# Fitting a nanobody to a Parabacteroides thioredoxin

A surface that mixes greasy side chains, charges and exposed backbone asks two things of a binder: cover the nonpolar atoms, and supply partners for polar groups that lose their water. This site, on a thiol reductase thioredoxin from an unclassified Parabacteroides, poses that problem across helices, loops and strands.

Target sequence: MGTIHLNKESFAARVSDVLESGQWKYLGDKPAIIDFFATWCGPCQALAPTLDAAAERFADQIYVYKVDVDEEPELASLFNIRSIPTLLFVPMQGKPKINVGLMSKSDIDFAVKNVLLQK

Starting nanobody (VHH) sequence: QVQLQESGGGLVQAGGSLRLSCAASRSNGTIIRTNWYRQPPGMQRELVATIRYSGGTDYADSVKGRFTISRDRARNTVYLQMNSLKPEDTGVYYCNADDILLQDDDDDGYWGQGTQVTVSS

Modelled complex:
């Protein structure tokens, strides 16, 4: 399964309705990565194939989402996104973890295994 | 880590007013909810008011119309304006904040140390 673009409405349905509820409760049935990006961002474009590969490598175990910060400023503000790319790691339980900047394949794989897939 | 400091408590006559402040230290995430609780003497802590990230508010029935929760984002401070105070409003008032990125062991959010409010008849 490839990457899935989110807007405010699909974020509320697939990830969390925290903007309305004021409480973080993850709604997905698998943990997720959310890539905050912009189309003009060179480093974001450089990260995209690495994320596409991770989405394929972990297809049955995680979702990989993308949020365009120019189209979704409220989602960017919610997580205090001040530079891009930024990756959000959303476990099945507890609050998400954030990584600002590029990540290598090995960094992404480590985060998936230890933050998202650890029981 | 979020650290919360309450202030503004004190002794006041029934019918009077106080304004409580809850100043938060900086965090890497965004505070999604701030609550005021109170603990009356010899009783359990009870929720008084809530302000959410969206600006929505909720109040306990016992304080509706008398108390107002508000937020100054620039100062990272939440206020509780308490008007028409009654002796039953006496207690220690605590602020509690939840941040979208910060974990604690029980996911309970962060608590201040409390500020005493005493309303005399």
């Amino acid at each position: 399964m490839g990457t899935i673009h989110l807007n405010k409405e699909s974020f509320a349905a697939r990830v969390s309705d925290v903007l309305e509820s004021g409480q973080w409760k993850y709604l997905g049935d698998k943990p997720a990565i959310i890539d905050f990006f912009a189309t003009w961002c060179g480093p974001c474009q450089a990260l995209a194939p690495t994320l596409d590969a991770a989405a394929e490598r972990f297809a049955d175990q995680i979702y990989v989402y993308k949020v365009d910060v120019d189209e979704e400023p409220e989602l960017a503000s919610l997580f205090n996104i001040r530079s891009i790319p930024t990756l959000l790691f959303v476990p099945m339980q507890g609050k998400p973890k954030i990584n600002v900047g590029l990540m290598s394949k090995s960094d992404i794989d480590f985060a998936v295994k230890n933050v998202l897939l650890q029981k | 880590q979020v650290q919360l400091q309450e202030s503004g408590g004190g002794l006041v006559q029934a019918g009077g007013s106080l304004r409580l402040s809850c100043a938060a230290s900086r965090s890497n995430g965004t505070i999604i909810r701030t609550n005021w609780y109170r603990q009356p003497p010899g009783m359990q802590r009870e929720l008084v008011a809530t302000i959410r990230y969206s600006g929505g508010t909720d109040y306990a029935d016992s304080v509706k119309g008398r108390f107002t929760i508000s937020r100054d984002r620039a100062r990272n401070t939440v206020y509780l304006q308490m008007n028409s105070l009654k002796p039953e409003d006496t207690g220690v008032y605590y602020c509690n904040a939840d941040d979208i990125l910060l974990q604690d062991d029980d996911d309970d959010g962060y608590w201040g140390q409390g500020t005493q409010v005493t309303v005399s008849s």

Every structure and outcome here is a computer prediction, and no binding was measured. Residues are numbered sequentially along each chain, with no antibody numbering scheme. Each trial alters the reference, meaning the best design so far, which is initially the starting nanobody.

## Trial 1: R52->W and L101->I

In CDR2, R52 rests against the target's S21 and G22, while L101 in CDR3 meets its P96 and I98. With both substitutions, the nanobody is predicted to bind far worse, and the pair is dropped. No reliable pose emerges, so neither tryptophan's bulk nor isoleucine's branching can be singled out.

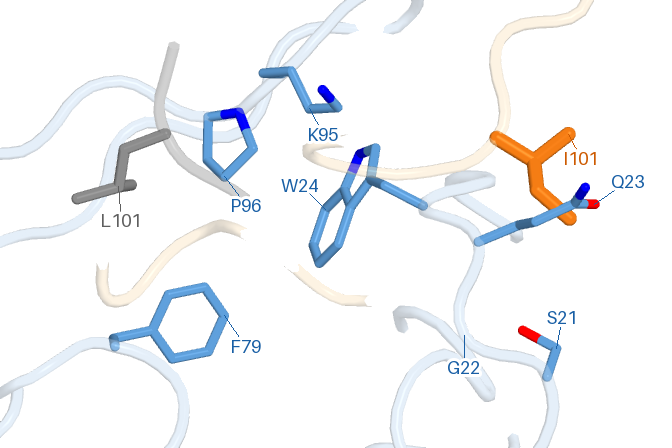
L101->I is laid onto the starting design's pose near target F79, K95 and P96, with the old side chain gray, the new one orange and target residues blue. Here and below, any dashes link polar atoms that lie close in one sampled model; the discussion ignores those that don't recur across predictions.

## Trial 2: L102->Y

L102 in CDR3 only grazes the target's K95. Tyrosine leaves predicted binding about the same, so leucine stays. The ring also just brushes K95, suggesting that this side chain contributes little.

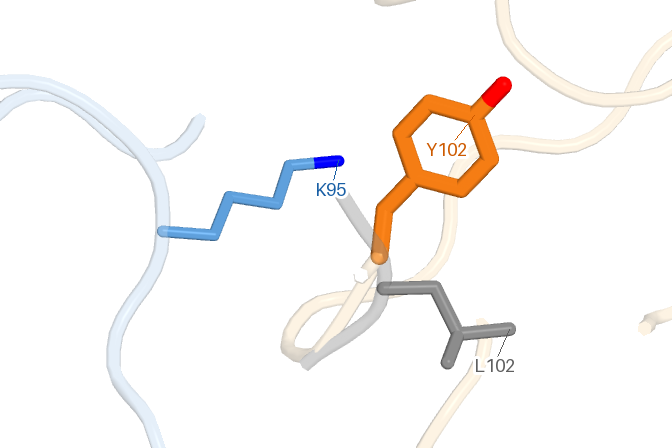
L102->Y is shown beside target K95.

## Trial 3: R33->Y

R33 in CDR1 hydrogen-bonds to the backbone of target G22 and lies against Q23. Predicted binding is far worse with tyrosine, and arginine stays. The variant has no dependable pose; a rigid ring probably cannot reproduce arginine's flexible reach to the backbone.

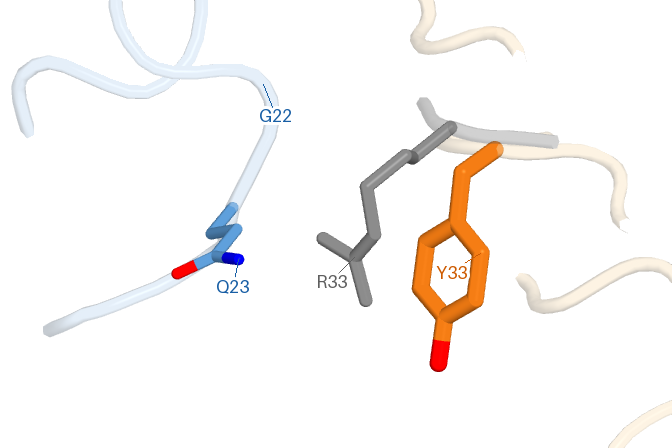
R33->Y is shown with target G22 and Q23.

## Trial 4: Y53->M

Y53 in CDR2 covers two target leucines, L19 and L78. The methionine variant is predicted to bind far worse and is discarded. Its placement is uncertain. Since methionine is also hydrophobic, the patch may need the breadth of a ring.

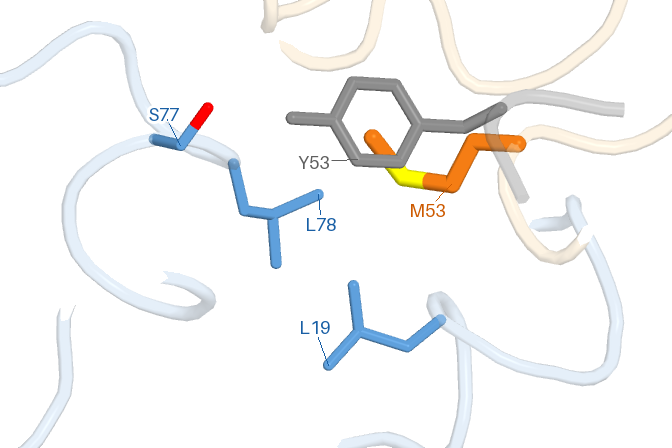
Y53->M is shown with target L19, S77 and L78.

## Trial 5: G29->N and R52->V

G29 in CDR1 skims the target's N80, and R52 leans on its S21 and G22. This pair is predicted to bind better and becomes the reference.

N29 hydrogen-bonds to the backbone of target S77, while the smaller V52 retains both of arginine's contacts. Binder S54 gains a backbone-to-backbone bond with target L19, although binder L101 leaves target P96 and I98. The loops seem to resettle, and the credit cannot be divided between the substitutions.

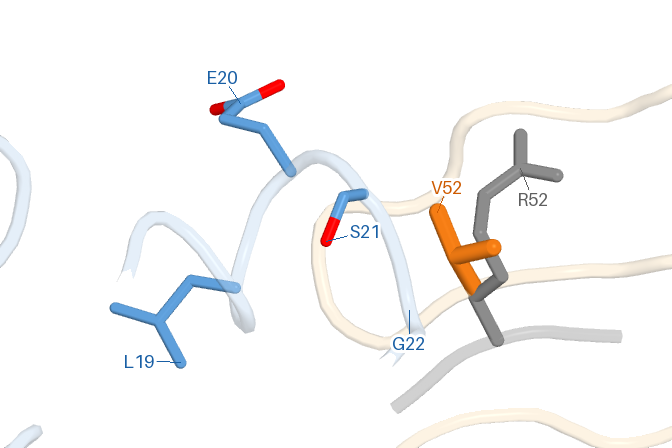
R52->V is shown with target L19, E20, S21 and G22.

## Trial 6: R33->V and Q103->D

R33 bonds to the backbone of target G22, and Q103 in CDR3 touches target K97. Together the substitutions give worse predicted binding, so neither is kept. V33 still touches G22, but its side chain cannot hydrogen-bond, and D103 finds no lasting contact despite the nearby lysines. Either loss could matter.

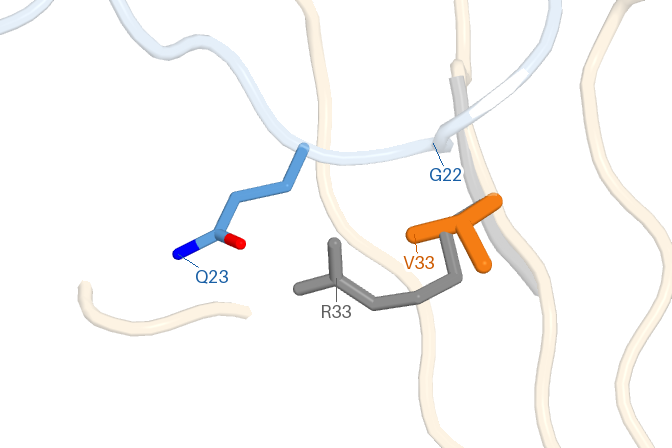
R33->V is shown with target G22 and Q23.

## Trial 7: S54->G and D98->Y

S54 in CDR2 hydrogen-bonds to the target's L19 backbone and E20, while D98 in CDR3 forms a salt bridge with its K95. The variant is predicted to bind worse and is set aside. G54 keeps only the backbone-to-backbone bond, and Y98 has no stable partner. Both substitutions remove polar interactions, so the cost may be shared.

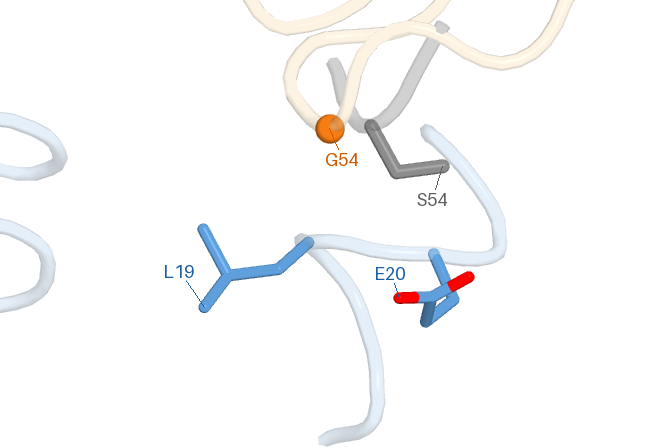
S54->G is shown with target L19 and E20.

## Trial 8: L101->Y

In this reference, L101 makes only glancing contact with target F79 and N80. Tyrosine is predicted to bind better and is carried forward. It lies against the target's F79, L88 and I98 and hydrogen-bonds to the F79 backbone. The gain probably comes from combining a broad nonpolar face with a polar tip.

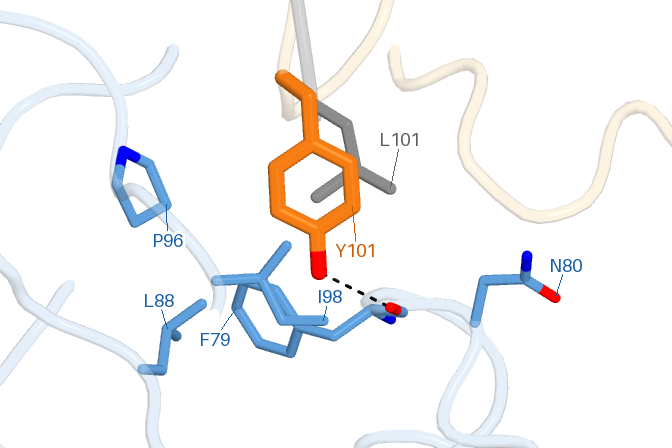
L101->Y is shown among target F79, N80, L88, P96 and I98.

## Trial 9: R33->Y

R33 still bonds to the backbone of target G22, now in a nanobody carrying N29, V52 and Y101. Tyrosine is again predicted to bind far worse and is rejected. Once more no clear pose forms, so the gains elsewhere apparently cannot compensate.

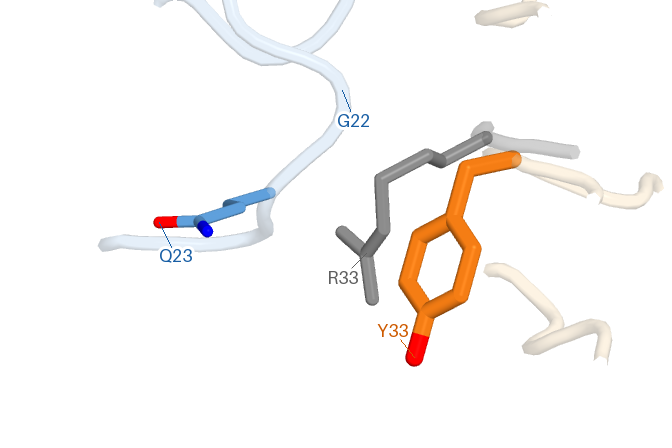
R33->Y is shown with target G22 and Q23.

## Trial 10: I100->M

I100 in CDR3 sits against the target's aromatic W24 and F79. Methionine makes predicted binding far worse, and isoleucine stays. M100 actually touches more of the target, adding L78, K95 and P96, while binder Y101 loses target L88. The longer chain may disturb its neighbor, though the contacts alone do not explain so large a drop.

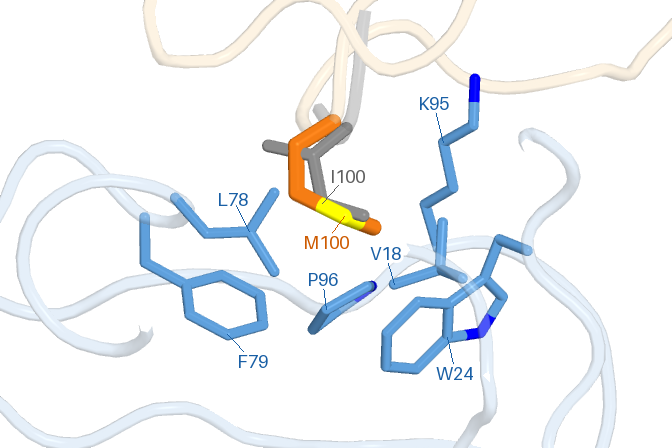
I100->M is shown among target W24, L78, F79, K95 and P96.

## Trial 11: I100->V

Valine shortens the side chain facing target W24 and F79 by one carbon. The variant is predicted to bind about equally well, and the reference stands. Both contacts survive, suggesting that a compact, beta-branched hydrophobe is sufficient.

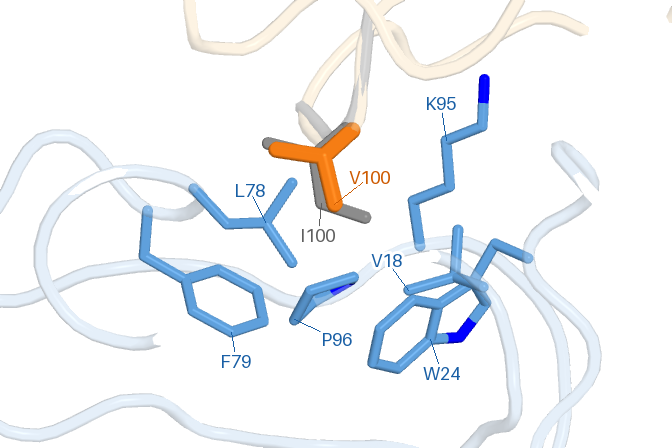
I100->V is shown with target W24, F79 and their neighbors.

## Trial 12: I100->Q

Glutamine puts an amide where I100 meets target W24 and F79. The prediction is for far worse binding, so it is not kept. No trustworthy pose results. Glutamine is long and unbranched near the backbone, like methionine, and burying its polar end probably adds a penalty.

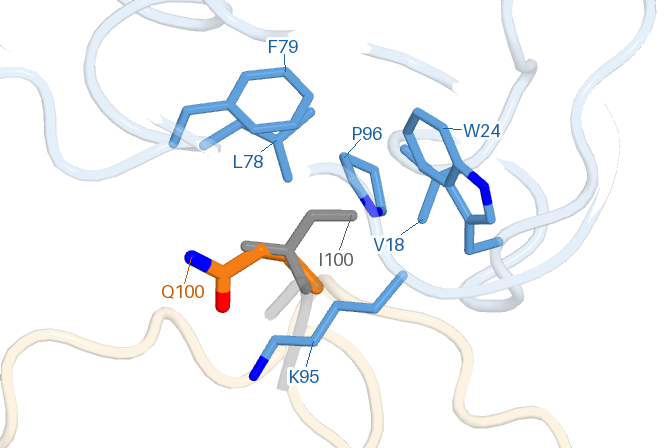
I100->Q is shown with target W24, F79 and their neighbors.

## Trial 13: S54->R

S54 hydrogen-bonds to the target's L19 backbone and E20. With arginine, the nanobody is predicted to bind better, giving a new reference. R54 preserves the backbone-to-backbone bond, lies along L19 and E20, and forms salt bridges with target E20 and E74. Its length and positive charge likely let it engage both acids.

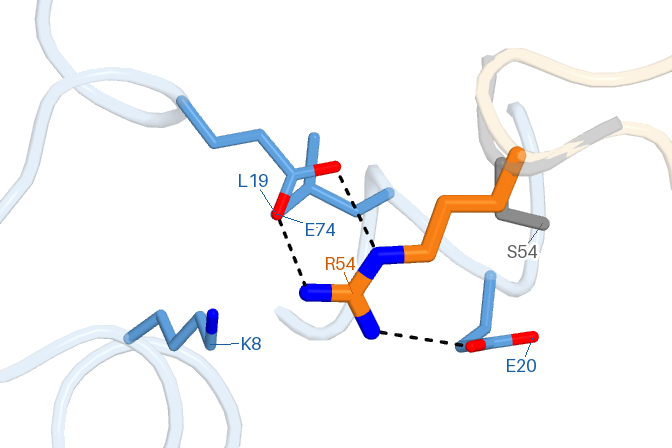
S54->R is shown with target K8, L19, E20 and E74.

## Trial 14: Y53->K and D104->L

Y53 covers target L19 and L78, whereas D104 in CDR3 hardly reaches target G94. Predicted binding becomes far worse, and both are dropped. The complex has no well-defined pose. Given trial 4, losing the ring is the likelier cause, but D104->L is never tested alone.

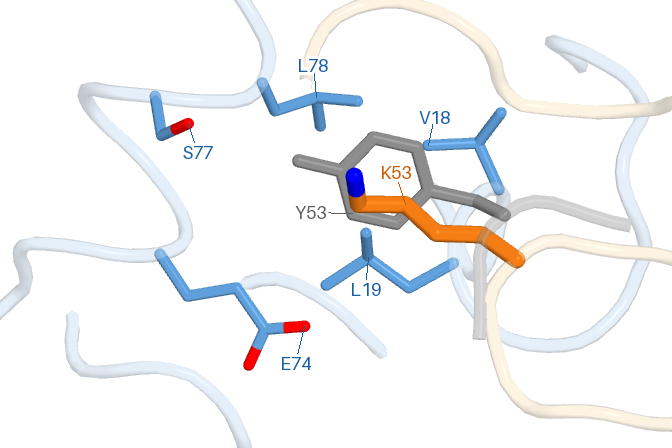
Y53->K is shown with target V18, L19, E74, S77 and L78.

## Trial 15: Y101->G

Y101 spans target F79, L88 and I98 and bonds to the F79 backbone. Glycine is predicted to bind worse, so tyrosine remains. G101 holds no persistent contact, and binder L102 and Q103 lose their hydrogen bonds to target K95. The ring may therefore help position the rest of CDR3.

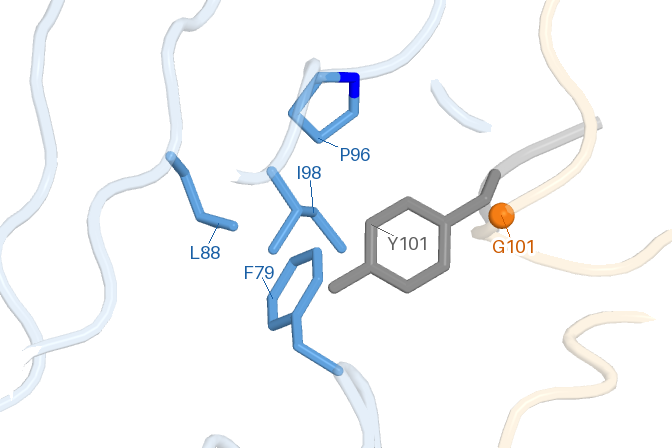
Y101->G is shown with target F79, L88, P96 and I98.

## Trial 16: N29->H and Y101->E

N29 now only skims target S77 and L78, while Y101 fills the patch around target F79. This combination is predicted to bind far worse and is discarded. H29 merely brushes target N80, and E101 scarcely meets target K95 and P96. A carboxylate plausibly suits the nonpolar patch poorly, though histidine may contribute to the loss.

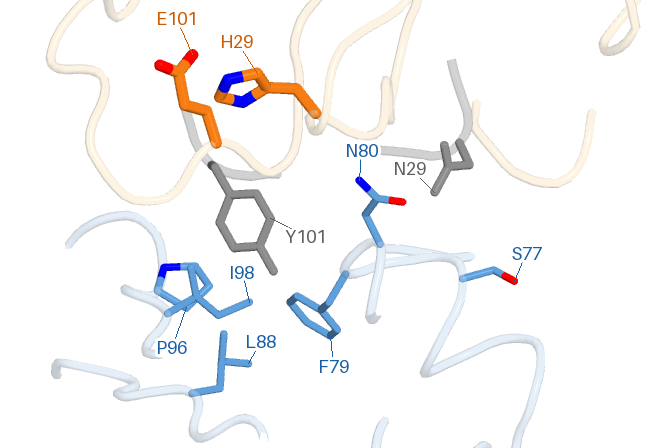
Y101->E and N29->H are shown with target S77, F79, N80, L88 and I98.

## Trial 17: I32->S

I32 in CDR1 nestles against the target's V18, G22 and Q23. Serine gives far worse predicted binding, and isoleucine is retained. S32 gains a hydrogen bond to the G22 backbone but gives up V18 and Q23, and binder R33 loses its own bond to G22. The new bond apparently cannot repay those losses.

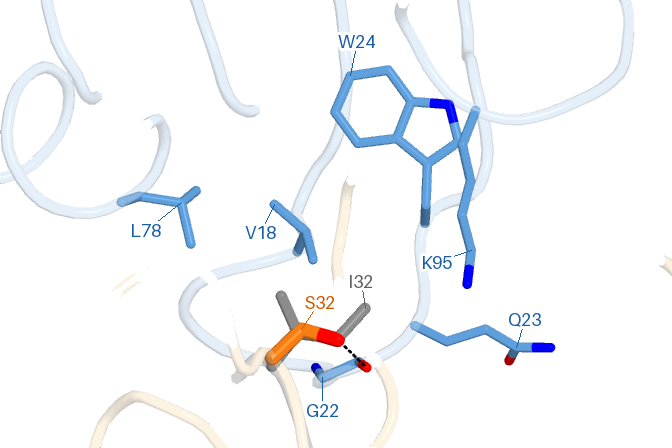
I32->S is shown with target V18, G22, Q23 and W24.

## The final design

The best design comes from trial 13 and carries G29->N, R52->V, S54->R and L101->Y. It is predicted to bind far better than the starting nanobody, with a confidently modelled interface.

Final sequence: QVQLQESGGGLVQAGGSLRLSCAASRSNNTIIRTNWYRQPPGMQRELVATIVYRGGTDYADSVKGRFTISRDRARNTVYLQMNSLKPEDTGVYYCNADDIYLQDDDDDGYWGQGTQVTVSS

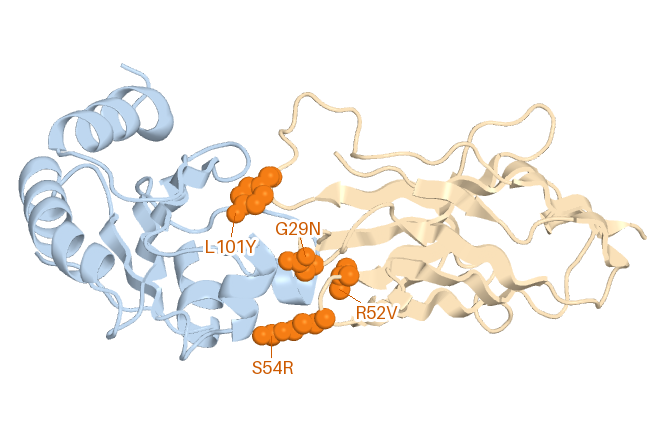
The whole final complex shows the target in pale blue, the binder in pale orange and the side chains that differ from the start as orange spheres.

## What this target wants from a binder

The predictions favor well-fitted nonpolar contacts at four binder positions. These are isoleucine at 32 against target V18, tyrosine at 53 over target L19 and L78, isoleucine or valine at 100 against target W24 and F79, and tyrosine at 101 across target F79, L88 and I98.

Around these, they favor arginine at 33 for the target's G22 backbone and arginine at 54 for its E20 and E74. CDR3 holds target K95 through a salt bridge from D98 and hydrogen bonds involving main-chain atoms. N29 and V52 are supported only as a pair, and position 102 tolerates either leucine or tyrosine.

The predictions argue against tyrosine at 33, shrinking 32 to serine, removing the rings at 53 or 101, and long or polar side chains at 100. An extra contact or hydrogen bond appears to be worth little if it comes at the expense of the fit around it.